The target is a DUF2511 domain-containing protein from Streptomyces.

Target sequence: MRTTTPGAAVAAALLLALTTTACTEEEPENEPLPVSSRDFPDGQWPFTVDAGNLTCEEVSVGTALLLEVGGTTYVLNGPATILAEEMGWERMHLIWADDPADSRNKIPTTAVENYAKEHC

Starting minibinder sequence: NDDEELDEDLSENELVEIREHGFNQFVEIFKKLAKELEKRGDPEALKLIKKTKKIIKKLKKKGVEDSDKDPEVQRLIRRLIRALRKLAKMAQ

Computed backbone of the complex, before any changes:
């Protein structure tokens, strides 16, 4: 009579199931995502800086989208903008590029926002 | 006190890029804050919620697509963002 095998096998399967669930690939939150102008088609990178780290933070008003450049964190969307003063984040206009086709407009952040949604 | 919300904490360029997409984000933020604060019943929060609803209604009626051509829309957007910051602080 094998009295120890059923219990050990079930326990091992449960541990493997837990580790397998932990290995389920969900978008990592709050992990920095390196990005640069080269990750985007010409004309879709909206910043005057060439590169930075995207982060997504769940906050009380939604998901804040942020770009970290050289120790400075810039807000990229509405939730981040609302909390920027309290969090010490800088306003996006400091790095927001004019549209070269029409200098009355800024290059939209839509491509960066969509990119972040795929990796947040 | 509302008239004191005319400061320049957002650049004119940022206001131009707050088009229908950015406006919709602010409306969704407002809905979340209002839902939470209405449960608490704070009279100051309820007053600010009513005021913010009026600002959003005016912006929906005028449209935000031409914000660079309409100083009233720019002023309303500034007032909206300032109201949302106050509501967010109250909701902490």
């Amino acid at each position: 009579m094998r009295t120890t095998t059923p219990g050990a096998a079930v326990a091992a399967a449960l541990l493997l199931a837990l580790t397998t669930t932990a290995c389920t690939e969900e978008e990592p939150e709050n992990e920095p995502l390196p990005v640069s102008s080269r990750d985007f088609p010409d004309g879709q990178w909206p910043f005057t800086v060439d590169a930075g780290n995207l982060t997504c933070e769940e906050v009380s008003v939604g998901t804040a989208l942020l770009l970290e450049v050289g120790g400075t964190t810039y807000v990229l969307n509405g939730p981040a903008t609302i909390l920027a003063e309290e969090m010490g984040w800088e306003r996006m206009h400091l790095i927001w590029a004019d549209d070269p086709a029409d200098s009355r407009n800024k290059i939209p952040t839509t491509a960066v926002e969509n990119y972040a949604k795929e990796h947040c | 006190n509302d008239d004191e919300e005319l400061d320049e904490d957002l650049s004119e360029n940022e206001l131009v890029e707050i088009r229908e997409h950015g406006f919709n984000q602010f409306v969704e933020i407002f809905k979340k804050l209002a839902k939470e604060l209405e449960k608490r019943g704070d009279p100051e929060a309820l007053k600010l919620i009513k005021k913010t609803k009026k600002i959003i209604k005016k912006l929906k009626k005028k449209g935000v697509e031409d914000s660079d051509k309409d100083p009233e829309v720019q002023r309303l957007i500034r007032r909206l963002i300032r109201a949302l910051r106050k509501l967010a602080k109250m909701a902490q």

All structures and outcomes here were computed rather than measured, so any effect on binding is a prediction drawn from a model of the interface.

## Trial 1: F26E

F26E, in the binder's second helix, ranked worse than the starting design, which remained the template (the best design so far). The phenylalanine had rested against target G78 and I82, and with glutamate the binder could no longer be placed reliably. Burying a charge against a nonpolar surface is costly, which may explain the loss.

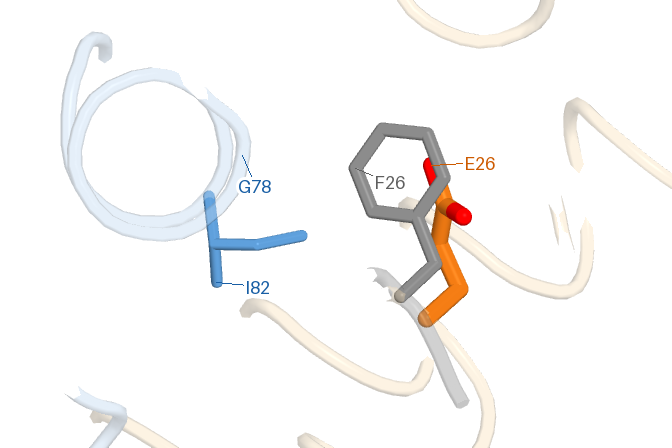
F26E beside target G78 and I82, with the old side chain in gray, the new one in orange and target residues in blue. Each close-up shows one of several predicted models, with close polar atoms joined by dashes; the text goes by what most predictions agree on, which may be fewer bonds.

## Trial 2: E17Q

The binder loop change E17Q ranked about level with the template and was not kept. The glutamate had touched target W96 and K106 and hydrogen-bonded to the K106 backbone. Glutamine retained only the W96 contact, and binder E14 lost its salt bridge to target R91. The contacts do not explain why these losses cost so little.

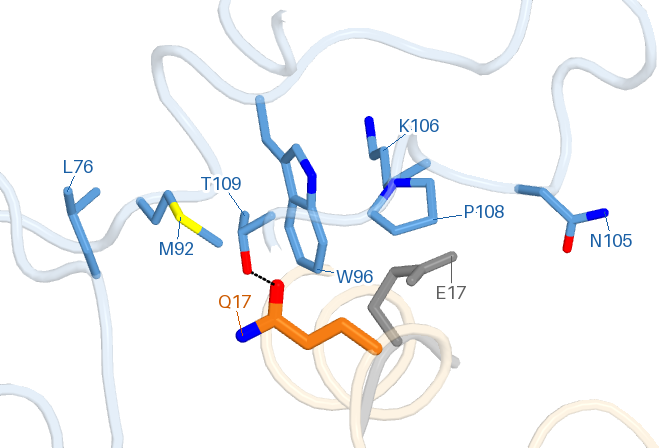
E17Q with target W96, N105 and K106.

## Trial 3: V16H

With V16H, in the same loop, the ranking hardly moved and the template stayed. Valine had made no consistent contact, whereas histidine reached target W96. Adding a contact was evidently not enough to improve the design.

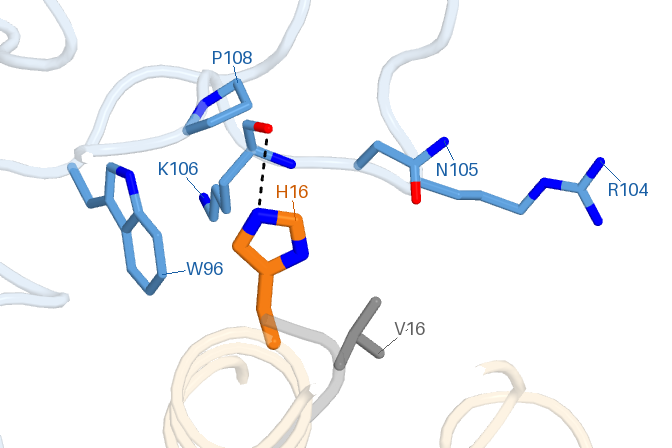
V16H with target W96, R104 and K106.

## Trial 4: Q25H

Q25H, in the binder's second helix, ranked far worse and was discarded. The glutamine had hydrogen-bonded to the backbone of target G78, and the variant had no dependable binding pose. Histidine can also donate a hydrogen bond, but its rigid ring may not reach where the flexible amide did.

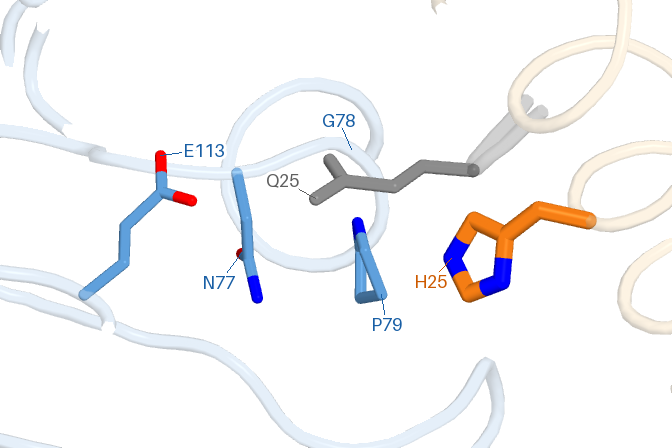
Q25H with target N77, G78, P79 and E113.

## Trial 5: I81L

Moving a branch in the side chain with I81L made the design rank worse, and it was dropped. The isoleucine, in the binder's fourth helix, had only grazed target I82, yet the leucine variant could not be positioned with confidence. So light a contact does not account for the result.

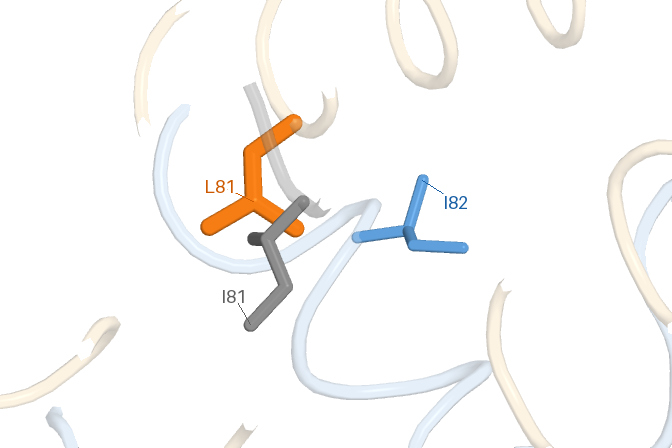
I81L next to target I82.

## Trial 6: N13K and E17Q

Together, the binder loop changes N13K and E17Q ranked worse, leaving the template as it was. N13 and E17 had both lain against target K106, and the variant lacked a reliable pose. Since E17Q alone had made little difference, suspicion fell on N13K or the combination. Adding a positive charge and removing a negative one beside a target lysine could be unfavorable.

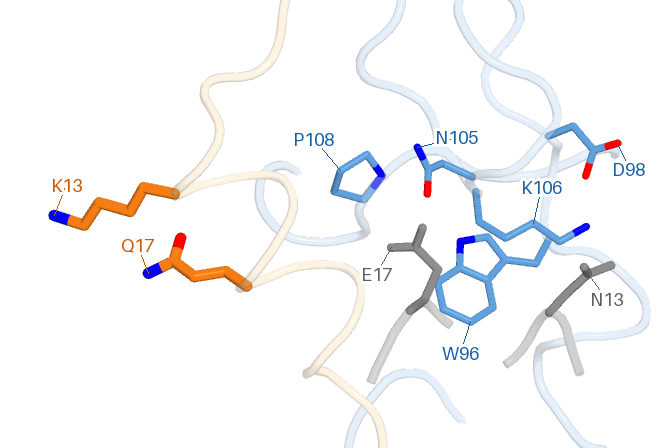
E17Q and N13K near target W96 and K106, with the variant laid onto the earlier design's pose.

## Trial 7: L84F

L84F, in the binder's fourth helix, ranked far worse and was rejected. Leucine had nestled against target I82, but with phenylalanine no trustworthy pose emerged. Both are hydrophobic, so the size or shape of the ring was the likelier problem.

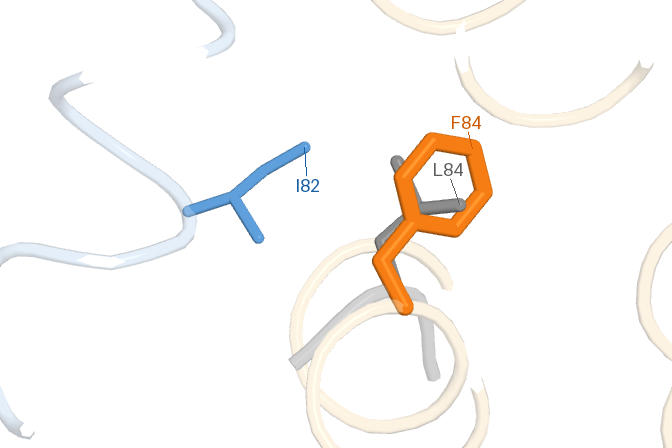
L84F next to target I82.

## Trial 8: L15I and A88V

The design carrying L15I and A88V ranked better and became the template. In the binder's loop, L15 had made no lasting contact, while I15 brushed target R91 and H93. In the fourth helix, V88 lightly touched target V61, I82 and L83, as alanine had, and also reached S60.

The pose shifted. Binder F26 met target T81, and binder R85 gained a hydrogen bond to the target's I82 backbone and a salt bridge to its E85. Binder E14 and E17 stopped leaning on target H93 and W96, respectively. The benefit may have come from this resettling, and neither change could be credited alone.

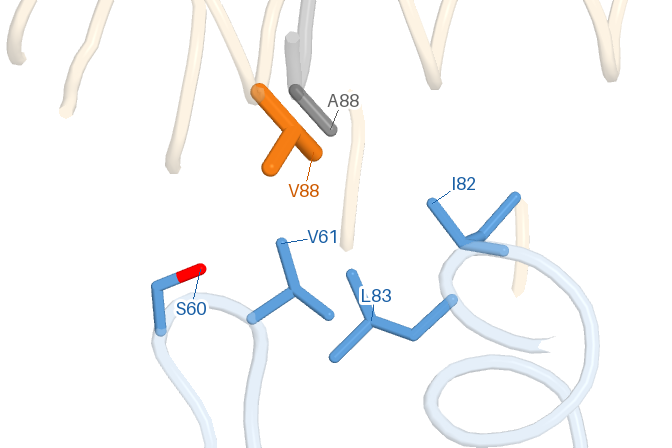
A88V with target S60, V61, I82 and L83.

## Trial 9: L84F

Tried on the new template, L84F ranked far worse and was not kept. The leucine had still been touching target I82, and its replacement again left the pose uncertain. The shifted binder apparently had no more room for the ring.

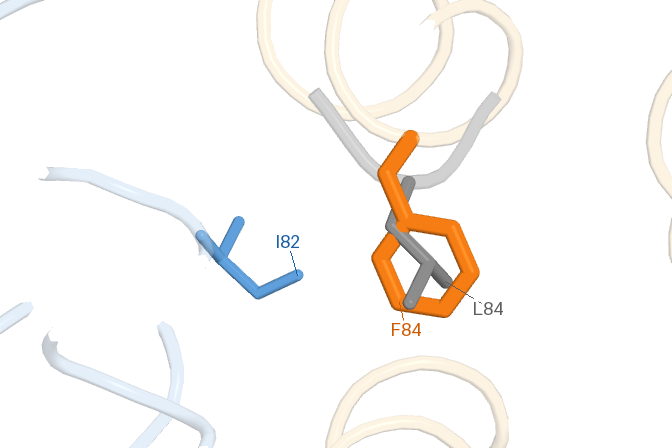
L84F next to target I82, with the variant laid onto the earlier design's pose.

## Trial 10: L10A and E17R

L10A with E17R ranked worse, so the template stood. Binder loop position 10 made no regular target contact with either residue. E17, however, now had a hydrogen bond to target H93 and a salt bridge to K106. Arginine lay against target W96 and K106 but formed neither bond. Charge reversal beside the lysine was the probable cause, although L10A was not tested separately. The variant also lost the close approach of binder K69 to target R104, both positive, but that did not rescue it.

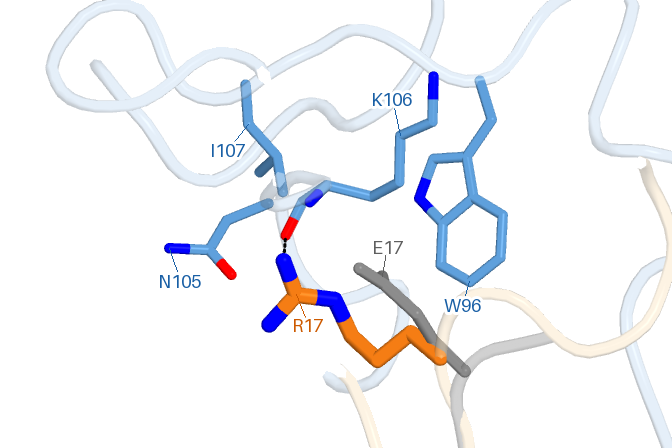
E17R with target W96 and K106, with the old binder laid onto the new pose.

## Trial 11: F26E

On this template, F26E ranked far worse and was discarded. The phenylalanine had covered target G78, T81 and I82, and glutamate once more gave no reliable pose. This strengthened the inference that the position needed a nonpolar side chain.

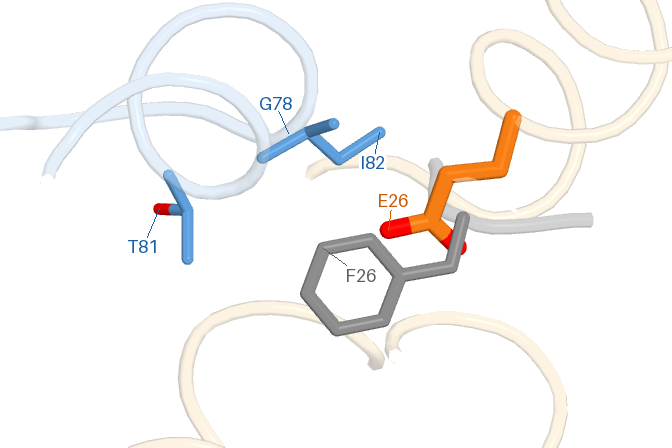
F26E with target G78, T81 and I82.

## Trial 12: R19D

R19D, in the binder's loop, ranked better and was carried forward. Arginine had skimmed target W96, R104, N105 and K106, while aspartate settled against W96. No salt bridge appeared at this position, so the gain plausibly came from replacing a positive charge with a negative one near R104 and K106.

Binder K69 also ceased to crowd target R104. Binder H21, I29 and R85 gained packing with target E113, I82 and E85, respectively, although R85 lost its hydrogen bonds to the target backbone.

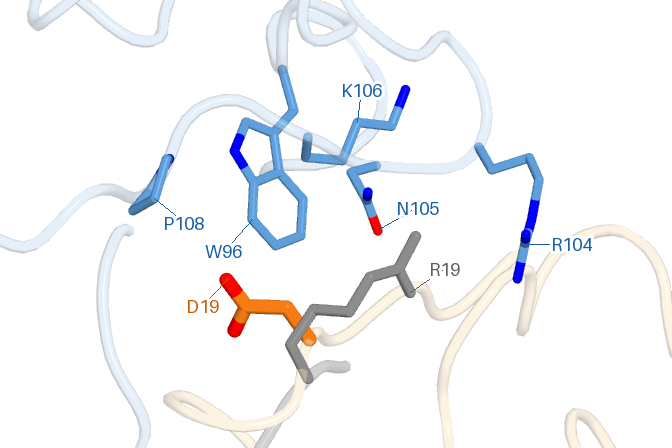
R19D with target W96, R104, N105 and K106.

## Trial 13: D19R and R78K

Combining D19R with R78K produced a design that ranked far worse, and D19 stayed in the template. The restored arginine only skirted target W96, N105 and K106, and binder position 78, in the fourth helix, had no consistent contact either way. Binder R85 regained its backbone hydrogen bonds, but binder H21, I29 and L33 lost packing, and K69 returned to target R104. This largely reversed the previous trial and pointed to D19R, though R78K may have contributed.

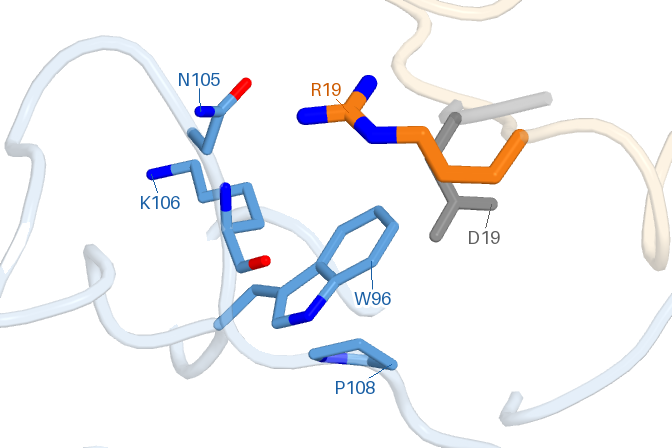
D19R with target W96, N105 and K106.

## Trial 14: G22I

With G22I the design ranked better, giving a new template. Glycine, in the binder's second helix, had made no stable contact, whereas isoleucine reached target W96. The new side chain probably filled empty space beside the tryptophan, and replacing glycine may also have steadied the helix. The gain came even though binder I29 lost touch with target G78, and binder L33 with target V61.

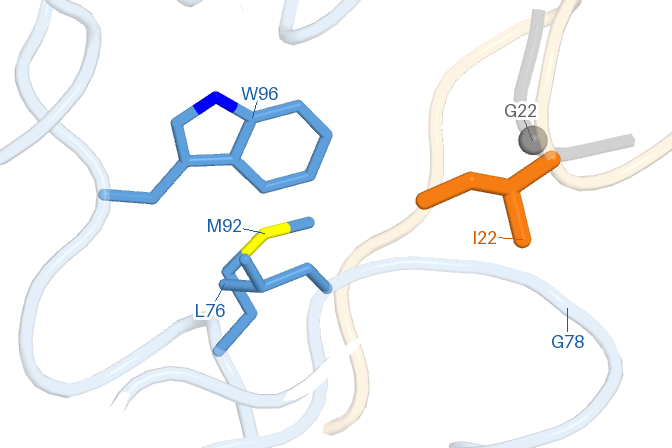
G22I with target L76, G78, M92 and W96.

## Trial 15: F26M and V88A

F26M and V88A together ranked better, and both entered the template. Of the target residues under the phenylalanine, G78, T81 and I82, methionine kept only I82. Binder V88 had pressed against target V61, while the restored alanine merely brushed S60 and V61.

Binder D68 gained contact with target H93, and binder I81 with target I82, while binder Q25 and R85 lost some packing. Smaller or more flexible side chains may have let the helices seat differently, but the two changes were not separated. Position 26 evidently did not require an aromatic ring.

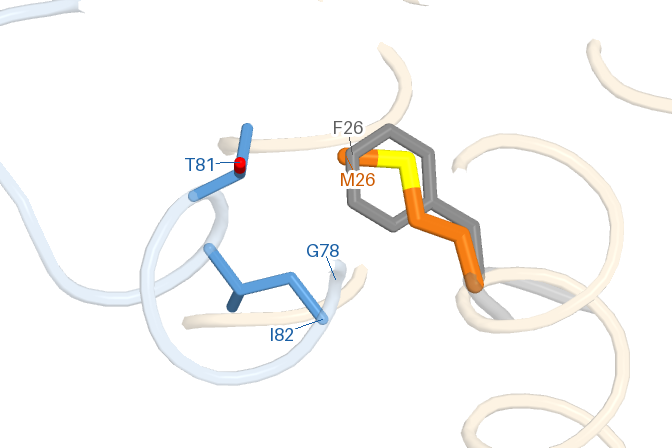
F26M with target G78, T81 and I82.

## Trial 16: E14V and I81Q

E14V with I81Q ranked about the same as the template and was not adopted. In the binder's loop, valine still touched target R91 but gave up the salt bridge, while neighboring I15 gained a backbone hydrogen bond to R91. Glutamine traded the isoleucine's packing against target T81 and I82 for a hydrogen bond to the T81 backbone. Gains and losses may have canceled.

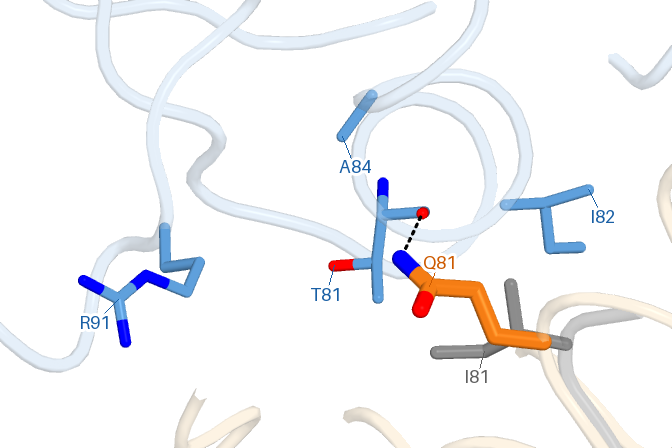
I81Q with target T81, I82 and R91.

## Trial 17: D19K and L84V

The pair D19K and L84V ranked far worse and was rejected. Lysine lay against target W96, as aspartate had, and also against K106. Valine preserved the leucine's contact with target I82. Binder E17 and I22 both lost target W96, and binder D68 lost target H93. A positive charge beside K106 was a likely culprit, consistent with the arginine results at position 19, but the shorter valine could also have hurt.

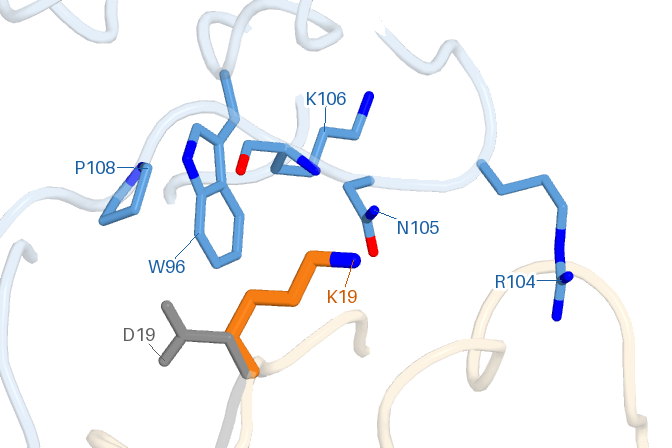
D19K with target W96, R104 and K106.

## Trial 18: D9G and I81Q

Pairing D9G with I81Q left the ranking essentially unchanged, and the template was retained. Glycine removed the binder loop's faint contact with target E85, which formed a salt bridge with binder R82. Q81 again hydrogen-bonded to the backbone of target T81, this time while still touching target I82. Glutamine thus seemed tolerated, with no clear advantage in either pairing.

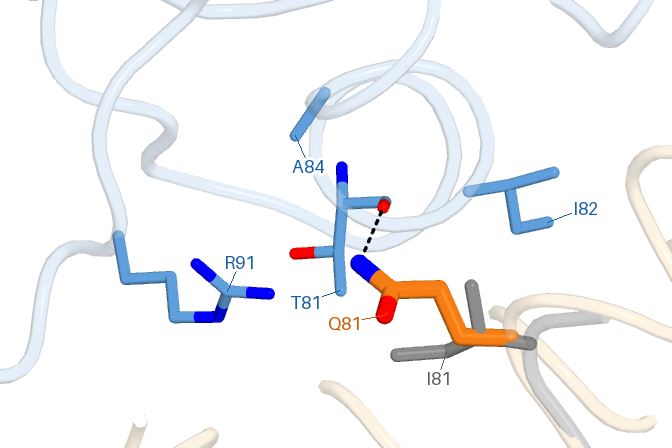
I81Q with target T81, I82 and R91.

## Trial 19: I15N and I18M

The binder loop changes I15N and I18M ranked worse and were dropped. N15 kept the contact with target H93 and added a backbone hydrogen bond to it. I18 had grazed target T81 and W96, and M18 grazed only W96. Binder M26 gained target G78, but binder V16 lost target R91, and binder E17 lost its hydrogen bond to target H93 and its packing against K106. One or both changes may have rearranged the loop at its neighbors' expense.

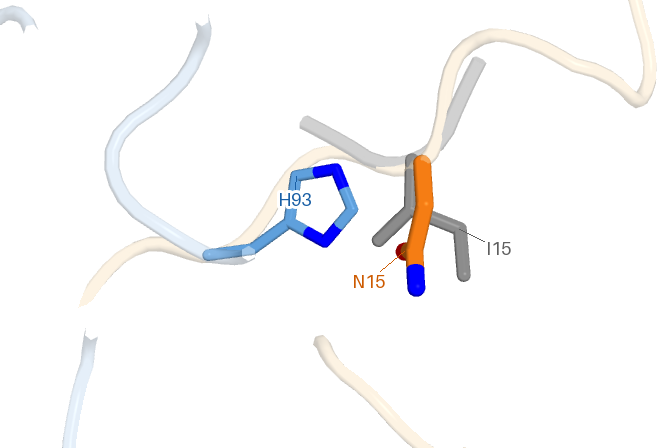
I15N next to target H93.

## The final design

The best design was the template from trial 15, which ranked far better than the start and had a confidently predicted interface. It carried L15I, R19D, G22I and F26M, with position 88 back to alanine.

Final sequence: NDDEELDEDLSENEIVEIDEHIFNQMVEIFKKLAKELEKRGDPEALKLIKKTKKIIKKLKKKGVEDSDKDPEVQRLIRRLIRALRKLAKMAQ

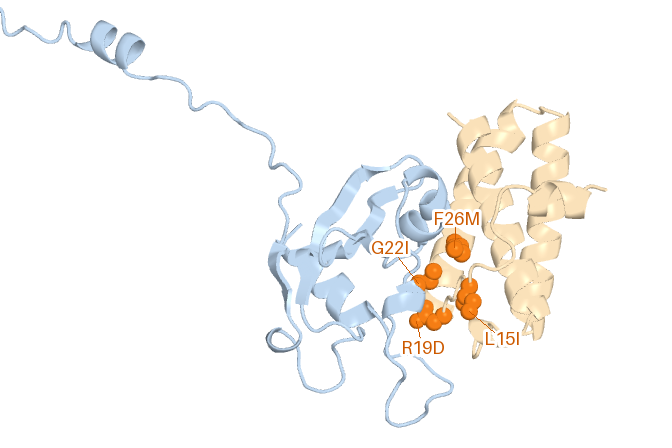
The whole final complex, with the target in pale blue, the binder in pale orange and side chains that differ from the start as orange spheres.

## What this target wants from a binder

The predictions favored nonpolar side chains of suitable size around target I82: methionine or phenylalanine at binder position 26, isoleucine at 29 and leucine at 84. Binder position 81 suited isoleucine and seemed to tolerate glutamine. Target W96 was better met by isoleucine than by glycine at binder position 22.

Near target R104 and K106, the predictions favored an acidic binder loop, especially aspartate at 19, with glutamate at 17 bonding to target H93 and K106. Binder Q25 offered an amide to the target's G78 backbone and E113. In the final model, binder H21 also bonded to target E113, and binder R85 and K89 paired with the acidic patch at target E85 and E86, though those three binder positions were never varied.

The changes to avoid were glutamate at binder position 26, histidine at 25, phenylalanine at 84 and, on the starting design, leucine at 81. Every trial that introduced a positive charge at binder position 13, 17 or 19 also ranked worse, although each included a second change.